Researcher: The surface in question is a patch of helices and loops on Protein YchN, covered by a nanobody. These are the two starting chains, each numbered sequentially from its first residue.
Target, YchN: MQKIVIVANGAAYGSESLFNSLRLAIALREQESELDLRLFLMSDAVTAGLRGQKPAEGYNIQQMLEILTAQNVPVKLCKTCTDGRGISALPLIDGVEIGTLVELAQWTLSADKLLTF
Starting nanobody: QVQLQESGGGLVQAGGSLTLSCAVSGLLMKYYNFGWFRQAPGKEREFVAAINSDGDSTYYTDSVKGRFTISRDNAKNTVFLQMNSLKPEDTAVYYCAAGLLNSSDLERFIRGFDYWGQGTQVTVSS

Computed backbone of the complex, before any changes:
């Protein structure tokens, strides 16, 4: 089973980096059901894990994350990044969890491919 | 893997009706917008109809408004196009498409369809 880790740093909305990472993740899951795909959000990307997103226009980042978690893709938000932004106690999208740098290191060491956005 | 498979095309006399179906697999259908497009010989593919993921918002090109109805059944993983009062100018290959982009601008909305079926032929004779 191939192991792929996607690390995303870009903020939801206003830039396309995180959006492109989620498009790729969804496409990978749709092409390969036996893929071990994991997503780790860092820096400004951690705000994409918050519940209650209601963009008036364009892609809905929460919806894209929900597609992934509904297909058993682990999604982790960097704890240091959420603490620094004061959002660690806020409600998260179902299936999204707070993760640690140690976990990302473990994912990185075991991955066959790691992609950074 | 994503598959959109159209069916229900065929030969029909002008004034007649057809129902096109699009069987959807490999997608969590409730999150996607769906559309029907068509391409006549020698012409570019054109937008026909779309339905948003919420199921409440539908859009139609002017030439089919009042004659065609798009609908979806998420439980059956199927999108439909009911075509009534068919005209020879409706003759085309009809394609089902899926995407995630929402927009009030039709041109932008149309560009947000990422997945496409192989098409089904509809021929309307006079």
């Amino acid at each position: 089973m191939q192991k792929i880790v996607i690390v995303a740093n870009g903020a939801a909305y206003g830039s396309e980096s995180l959006f492109n990472s989620l498009r790729l993740a969804i496409a990978l899951r749709e092409q390969e059901s036996e893929l071990d795909l994991r997503l780790f959000l860092m820096s400004d990307a951690v705000t994409a894990g918050l519940r209650g997103q209601k963009p008036a226009e364009g892609y809905n980042i929460q919806q894209m994350l929900e597609i992934l978690t509904a297909q058993n893709v682990p999604v982790k938000l960097c704890k240091t990044c959420t603490d620094g932004r004061g959002i660690s106690a806020l409600p998260l999208i179902d299936g999204v969890e707070i993760g640690t740098l140690v976990e990302l290191a473990q994912w990185t060491l075991s991955a066959d491919k790691l992609l950074t956005f | 893997q994503v598959q959109l498979q159209e069916s229900g095309g065929g030969l029909v006399q002008a004034g007649g009706s057809l129902t096109l179906s699009c069987a959807v697999s490999g997608l969590l259908m409730k999150y996607y917008n769906f559309g029907w497009f068509r391409q006549a010989p020698g012409k570019e593919r054109e937008f026909v109809a779309a339905i948003n993921s919420d199921g409440d918002s539908t859009y139609y090109t002017d030439s089919v408004k009042g004659r065609f109805t798009i609908s979806r059944d998420n439980a059956k993983n199927t999108v439909f196009l009911q075509m009534n009062s068919l005209k020879p100018e409706d003759t085309a290959v009809y394609y089902c498409a899926a995407g995630l982009l929402n927009s009030s601008d039709l041109e932008r909305f149309i560009r947000g369809f990422d997945y496409w079926g192989q098409g089904t032929q509809v021929t309307v004779s006079s």
What does the patch offer a binder?

Modeller: It mixes acid, polar and greasy surface. Target helices supply Ile26, Glu30, Gln63, Glu66, Ile67, Ala70 and Gln71; target loops add Glu57, Gly58, Tyr59 and Asn60. In the starting model, the binder's CDR1 tyrosines 31 and 32 lie on the helices, while CDR3 residues 100 to 108 meet the loops and Tyr115 reaches target Glu30. All of this is computed, not measured: structures come from a prediction model, and each edit's effect is inferred from that model's interface score.

Researcher: The starting nanobody is the first baseline. What happens with tyrosine 31 to arginine, in CDR1?

Modeller: It ranks far lower, so the baseline stays. Tyr31 packs against the target's Gln63, Glu66 and Ile67, and its backbone hydrogen-bonds to Gln63. With arginine, the model finds no placement it trusts, so the new contacts are unknown. Losing an aromatic surface may contribute.

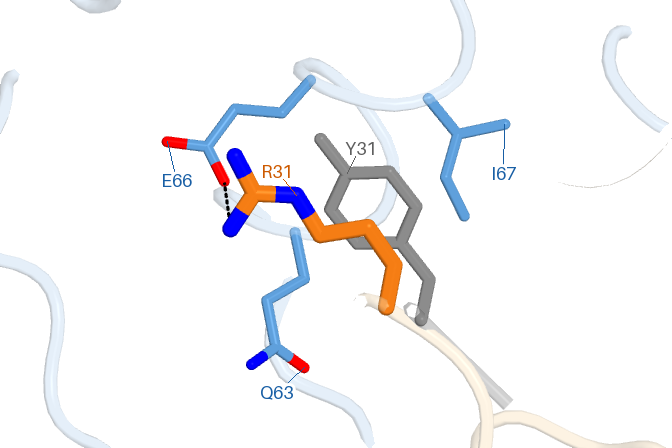
Tyrosine 31 to arginine, with the old side chain in gray, the new one in orange and the target's Gln63, Glu66 and Ile67 in blue. Here and below, any dashes link polar atoms that lie close in one sampled model; the text counts only contacts that most of the models share.

Researcher: The next candidate edits the CDR3 tip: leucine 101 to valine with asparagine 102 to arginine.

Modeller: Predicted binding is greatly reduced, and the baseline is kept. Leu101 packs on the target's Gly58 and Tyr59, and Asn102 shares a backbone-to-backbone hydrogen bond with Gly58. The edited pair has no reliable pose. Valine's smaller side chain may cover less of the loop, but the two effects can't be separated.

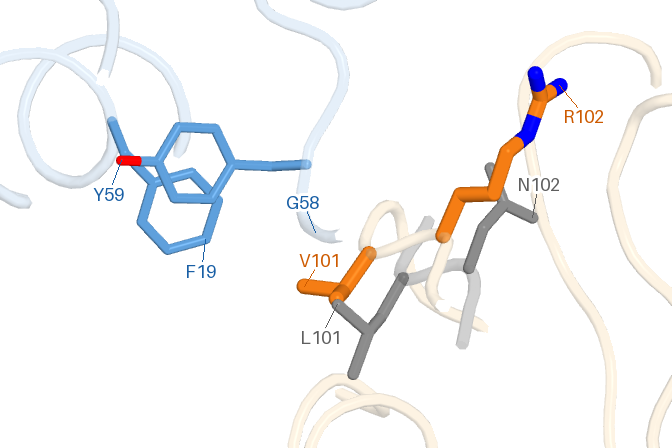
Leucine 101 to valine and asparagine 102 to arginine, near the target's Phe19, Gly58 and Tyr59.

Researcher: And tyrosine 32 to arginine alone, back in CDR1?

Modeller: It is predicted to be tolerated, scoring about the same, which isn't enough to replace the baseline. Tyr32 packs on the target's Ile67; Arg32 instead forms a salt bridge with Glu30. Probably the new charge pairing roughly pays for the lost greasy contact.

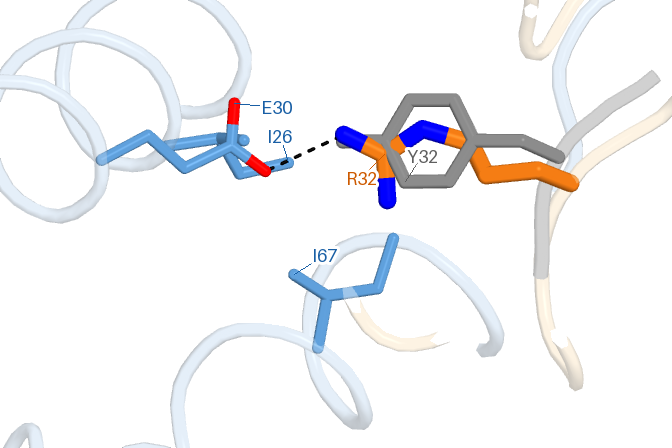
Tyrosine 32 to arginine, beside the target's Ile26, Glu30 and Ile67.

Researcher: Next, three CDR3 edits together: leucine 101 to valine, serine 103 to glutamine and serine 104 to threonine.

Modeller: The candidate is far inferior by the score, and the baseline is unchanged. Both serines hydrogen-bond to the target's Glu57, Ser103 through its side chain and Ser104 through its backbone, while Leu101 covers Gly58 and Tyr59. None of the replacements is placed with confidence. The larger side chains may fit poorly, though no single edit can be blamed.

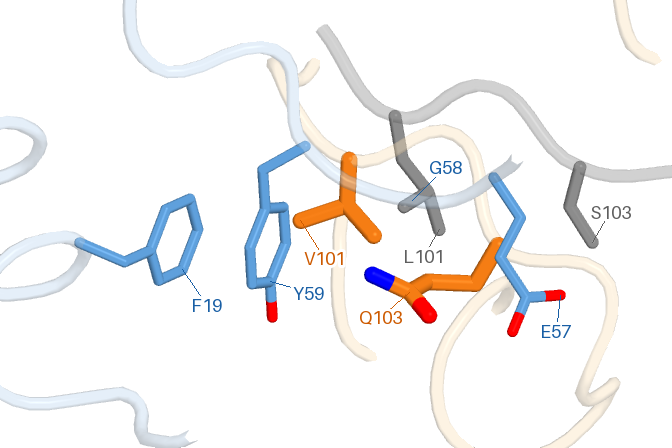
Leucine 101 to valine and serine 103 to glutamine, near the target's Phe19, Glu57, Gly58 and Tyr59.

Researcher: What about tyrosine 31 to tryptophan, asparagine 102 to arginine and glycine 112 to leucine?

Modeller: Together they are predicted to be severely damaging, so none is carried forward. Tyr31 and Asn102 hold the target's Gln63 and Gly58, whereas Gly112 only grazes Tyr59. The model again settles on no dependable pose. Tryptophan keeps the aromatic character at 31, so aromaticity alone doesn't rescue this combination.

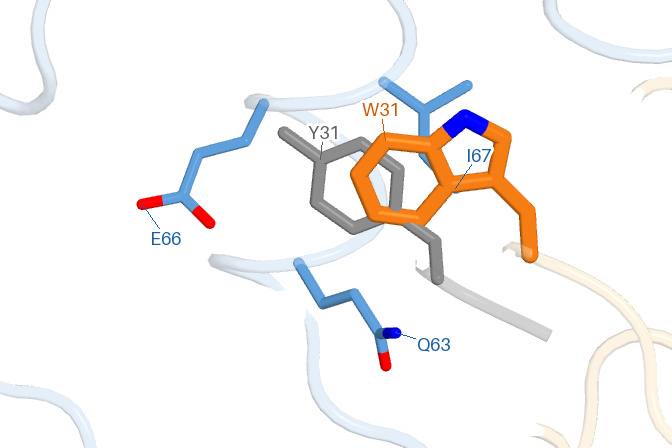
Tyrosine 31 to tryptophan, facing the target's Gln63, Glu66 and Ile67.

Researcher: Now tyrosine 32 to phenylalanine, paired with arginine 108 to asparagine.

Modeller: This ranks far lower, and the baseline remains. Arg108, in CDR3, makes a salt bridge with the target's Glu57, and neutral asparagine cannot. That lost charge pair is a plausible cause, but the pose is uncertain and the phenylalanine edit is not tested separately.

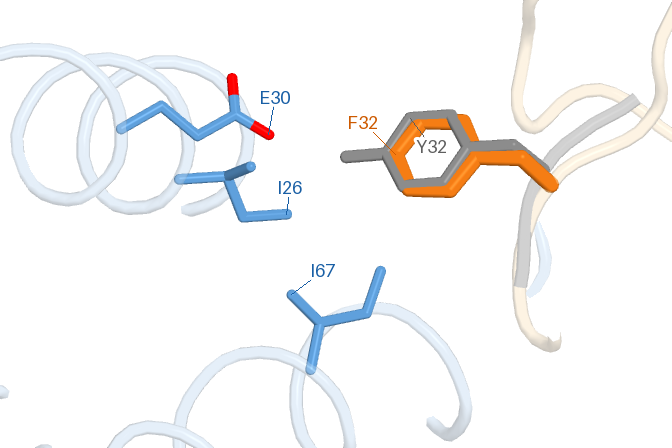
Tyrosine 32 to phenylalanine, near the target's Ile26, Glu30 and Ile67.

Researcher: Then tyrosine 115 to lysine, late in CDR3.

Modeller: Predicted binding is improved, and this candidate becomes the baseline. Tyr115 packs on the target's Glu30 and hydrogen-bonds to it; Lys115 replaces both with a salt bridge. A positive side chain likely suits this acidic residue better, and here the edit stands alone.

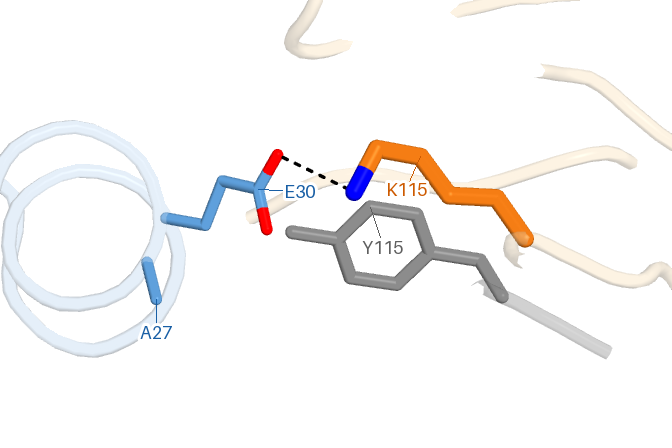
Tyrosine 115 to lysine, facing the target's Ala27 and Glu30.

Researcher: With lysine 115 in place, how does tyrosine 31 to arginine do?

Modeller: It ranks lower, so Tyr31 stays in the baseline. This time the pose is clear: Arg31 still packs on the target's Gln63, Glu66 and Ile67 and adds a salt bridge with Glu66, but the backbone hydrogen bond to Gln63 is gone. That loss may outweigh the new charge pair.

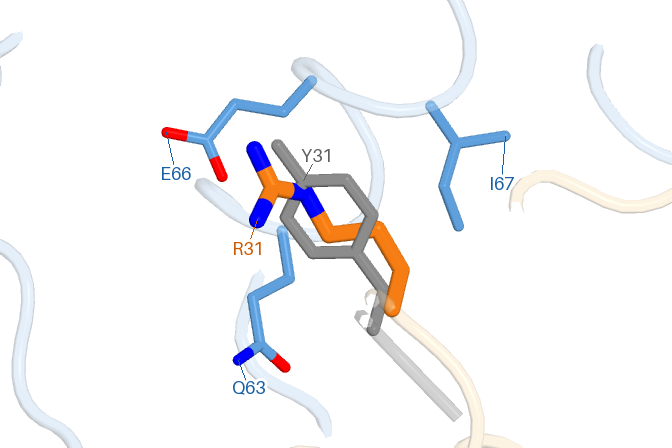
Tyrosine 31 to arginine in the lysine 115 background, with the target's Gln63, Glu66 and Ile67.

Researcher: Next: tyrosine 32 to arginine, serine 103 to threonine and serine 104 to arginine.

Modeller: The set is inferior by the score, and the baseline holds. Arg32 again pairs with the target's Glu30, and Thr103 keeps the hydrogen bond to Glu57. Ser104, however, hydrogen-bonds to Glu57 through both backbone and side chain, and Arg104 hardly reaches it. Those lost bonds are the likeliest visible cause, though the edits came together.

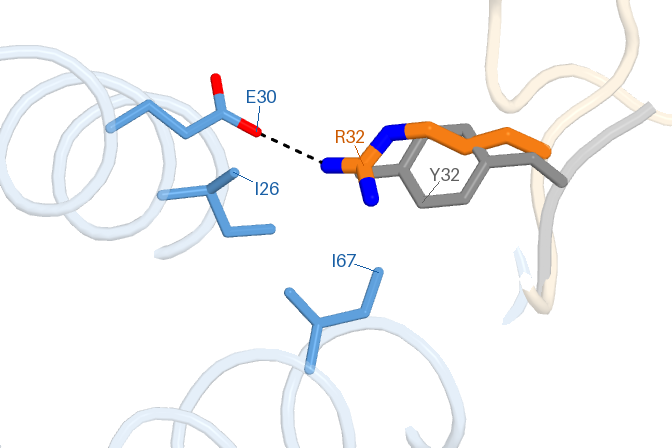
Tyrosine 32 to arginine, beside the target's Ile26, Glu30 and Ile67.

Researcher: Another trio: leucine 28 to tyrosine and tyrosine 31 to arginine in CDR1, with serine 53 to tryptophan in CDR2.

Modeller: It ranks higher, and all three edits enter the baseline. Tyr28 packs on the target's Ile67 as well as Ala70, which Leu28 already touched. Trp53 packs on Gln63, where Ser53 made only slight contact. Arg31 pairs with Glu66 and keeps the backbone hydrogen bond to Gln63. Tyr32 and Asn102 also gain hydrogen bonds, to Glu30 and Gln63. The added aromatic surface may help steady the arginine, but the credit is shared.

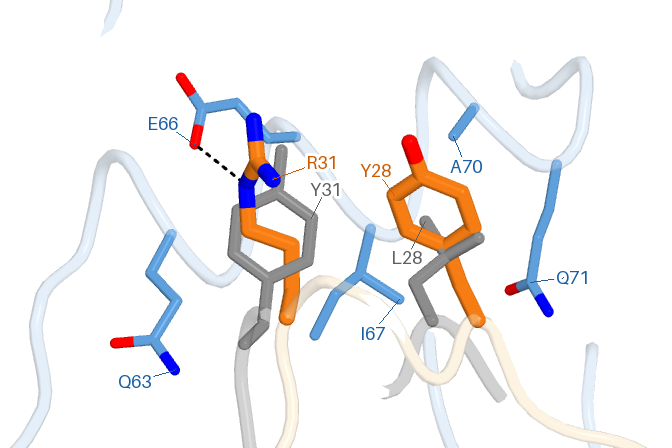
Tyrosine 31 to arginine and leucine 28 to tyrosine, with the target's Gln63, Glu66, Ile67, Ala70 and Gln71.

Researcher: From there, serine 103 to arginine with lysine 115 to arginine?

Modeller: The pair is predicted to be highly damaging, and the baseline is kept. Arg115 preserves the salt bridge with the target's Glu30, while Arg103 loses serine's hydrogen bond to Glu57 and only skims the loop. The bulkier residue at 103 is the likelier problem, yet the contacts don't fully explain so large a drop.

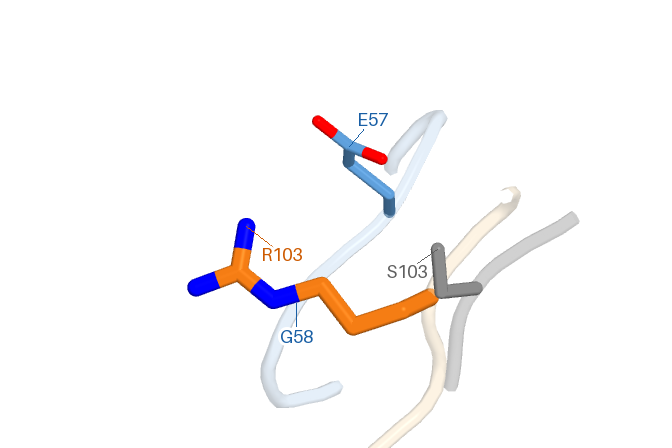
Serine 103 to arginine, near the target's Glu57 and Gly58.

Researcher: And leucine 101 to asparagine by itself?

Modeller: Predicted binding is reduced, so leucine stays. Asn101 still packs on the target's Tyr59 but no longer on Gly58, and Arg31 loses its packing on Glu66. A smaller, polar side chain probably covers this loop less well.

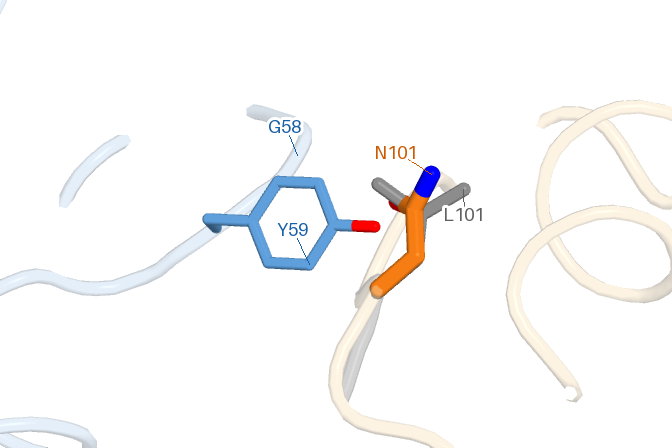
Leucine 101 to asparagine, beside the target's Gly58 and Tyr59.

Researcher: Glycine 26 to threonine, at the start of CDR1, looks peripheral. Is it?

Modeller: It ranks far lower, and the baseline keeps glycine. Gly26 has only marginal contact with the target's Glu30 and Gln71, and Thr26 has none that lasts. The changes lie elsewhere: Gln1 gains packing on Glu30, but Val2 loses its own, and Arg31 and Asn102 lose their hydrogen bonds to Gln63. Perhaps a side chain here disturbs how CDR1 sits.

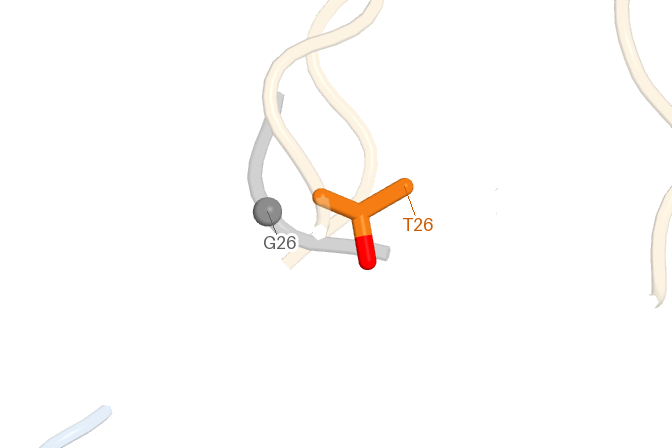
Glycine 26 to threonine, with the old binder laid onto the new pose and no target residue close enough to be drawn.

Researcher: Next, methionine 29 to phenylalanine with leucine 101 to tyrosine.

Modeller: The candidate is superior by the score and becomes the baseline. Residue 29 has no steady target contact before or after. Tyr101 keeps leucine's packing on the target's Gly58 and Tyr59, and adds packing on and a hydrogen bond to Glu57. These gains come despite losing Ser104's hydrogen bonds to Glu57 and Arg31's packing on Glu66. Tyrosine's size and polar group plausibly suit this loop, though the phenylalanine's share is unknown.

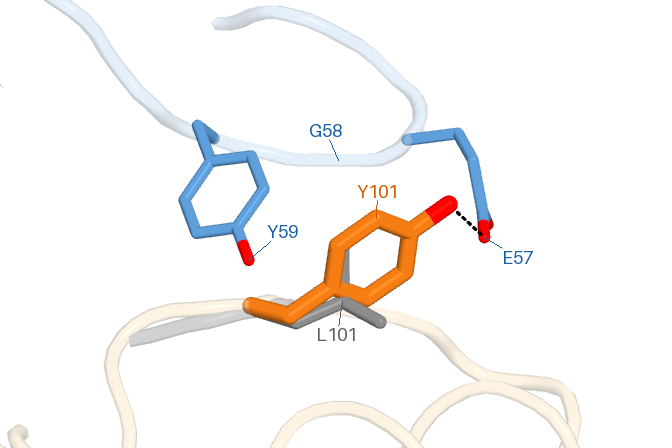
Leucine 101 to tyrosine, with the target's Glu57, Gly58 and Tyr59.

Researcher: What of glycine 26 to tyrosine, arginine 31 to tryptophan and tyrosine 101 to threonine?

Modeller: Predicted binding is sharply reduced, leaving the baseline as it was. Tryptophan cannot replace Arg31's salt bridge with the target's Glu66, and threonine is much smaller than the tyrosine covering Glu57, Gly58 and Tyr59. The new pose is unreliable, so the damage can't be apportioned.

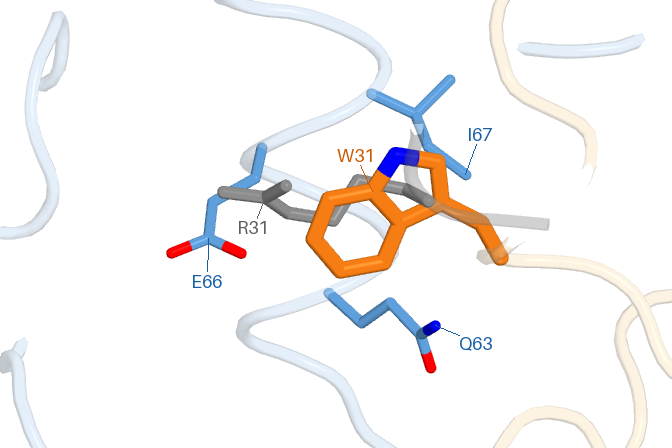
Arginine 31 to tryptophan, facing the target's Gln63, Glu66 and Ile67.

Researcher: Then tyrosine 32 to valine, leucine 100 to phenylalanine and asparagine 102 to tyrosine.

Modeller: This is far inferior by the score, and nothing is carried forward. Valine cannot make Tyr32's side-chain hydrogen bond to the target's Glu30. Leu100 packs on Tyr59 and Ile67, and Asn102 bonds to both Gly58 and Gln63; the model gives no trustworthy view of what replaces them.

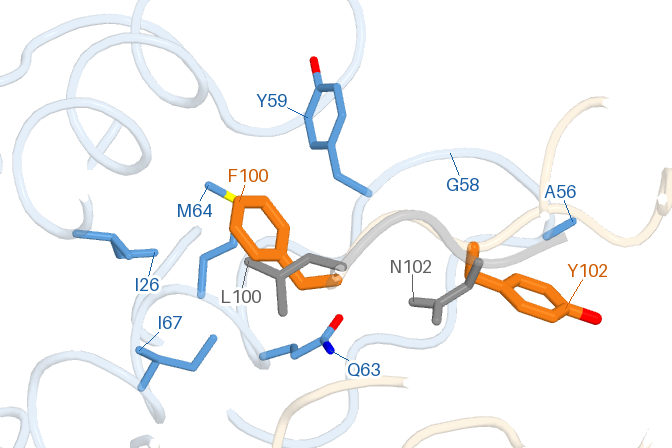
Leucine 100 to phenylalanine and asparagine 102 to tyrosine, near the target's Ile26, Ala56, Gly58, Tyr59, Gln63, Met64 and Ile67.

Researcher: And leucine 100 to tryptophan, arginine 108 to asparagine and lysine 115 to histidine?

Modeller: It ranks lower, so the baseline stands. Trp100 reaches more of the target, packing on Phe19, Arg23, Ile26, Met64 and Ile67, but leaves Tyr59. Asn108 loses the salt bridge with Glu57, His115 has a hydrogen bond and packing on Glu30 instead of a salt bridge, and Tyr101 lets go of Glu57 and Gly58. Extra greasy contact apparently doesn't offset the lost charge pairs.

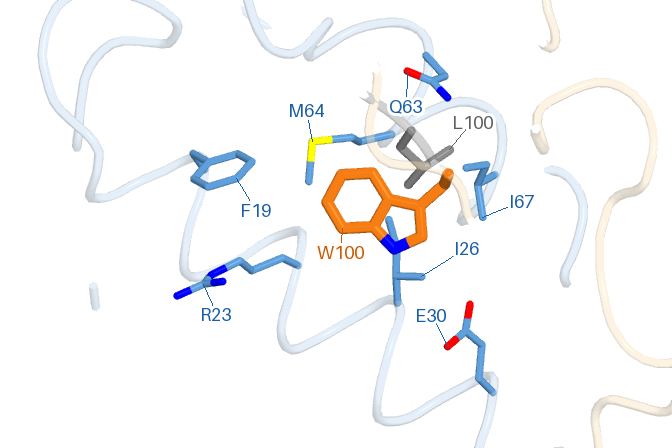
Leucine 100 to tryptophan, among the target's Phe19, Arg23, Ile26, Glu30, Gln63, Met64 and Ile67.

Researcher: Tyrosine 32 to arginine, serine 103 to glutamate and arginine 108 to lysine?

Modeller: Together they are predicted to be strongly damaging, and the baseline is retained. Arg32 pairs with the target's Glu30, but Glu103 loses the hydrogen bond to Glu57, perhaps because like charges repel. Lys108 finds no steady contact despite its positive charge, and Leu100 gives up its packing on Tyr59 and Ile67.

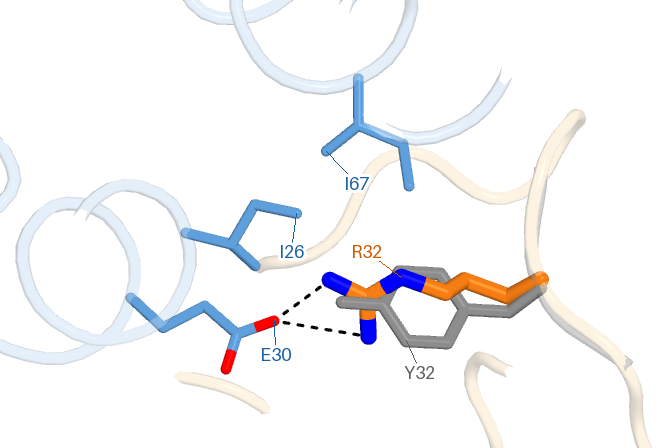
Tyrosine 32 to arginine, with the target's Ile26, Glu30 and Ile67.

Researcher: So which design is the overall best?

Modeller: The baseline with tyrosine 28, phenylalanine 29, arginine 31, tryptophan 53, tyrosine 101 and lysine 115. It ranks far higher than the starting nanobody, with a confident predicted interface.
Best design: QVQLQESGGGLVQAGGSLTLSCAVSGLYFKRYNFGWFRQAPGKEREFVAAINWDGDSTYYTDSVKGRFTISRDNAKNTVFLQMNSLKPEDTAVYYCAAGLYNSSDLERFIRGFDKWGQGTQVTVSS

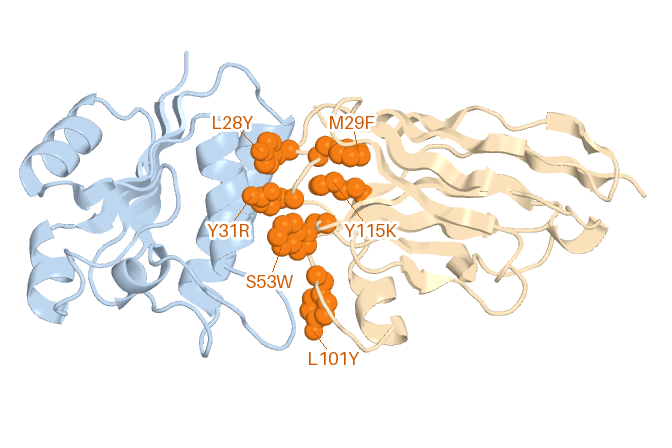
The whole complex, with the target in pale blue, the binder in pale orange and the side chains that differ from the start as orange spheres.

Researcher: What, then, does this target want from a binder?

Modeller: The predictions favor positive charge facing the target's acids. Lysine at 115 for Glu30 is the clearest case, since it was tested alone. Arginine at 108 pairs with Glu57, and every candidate replacing it scores lower, though always alongside other edits. Arginine at 31 can pair with Glu66, but it lowers the ranking when introduced alone and appears in a better design only with tyrosine 28 and tryptophan 53.

Around those charges, the predictions favor broad side chains: tyrosine at 28 and tryptophan at 53 on the helices, leucine at 100 between Tyr59 and Ile67, and tyrosine at 101 over the Glu57 to Tyr59 loop. At 101, asparagine alone is worse, and the candidates with valine or threonine also fall. Tyrosine at 32 serves well; arginine there is merely tolerated alone.

Small polar residues suit the tight loop contacts: asparagine at 102, serine at 103 and probably serine at 104. Larger or charged replacements there appear only in candidates that rank lower, but never alone. Best avoided are a negative charge facing Glu57 and, at position 26, anything replacing glycine: threonine alone is costly, even without touching the target. Whether any of these designs really binds remains unknown.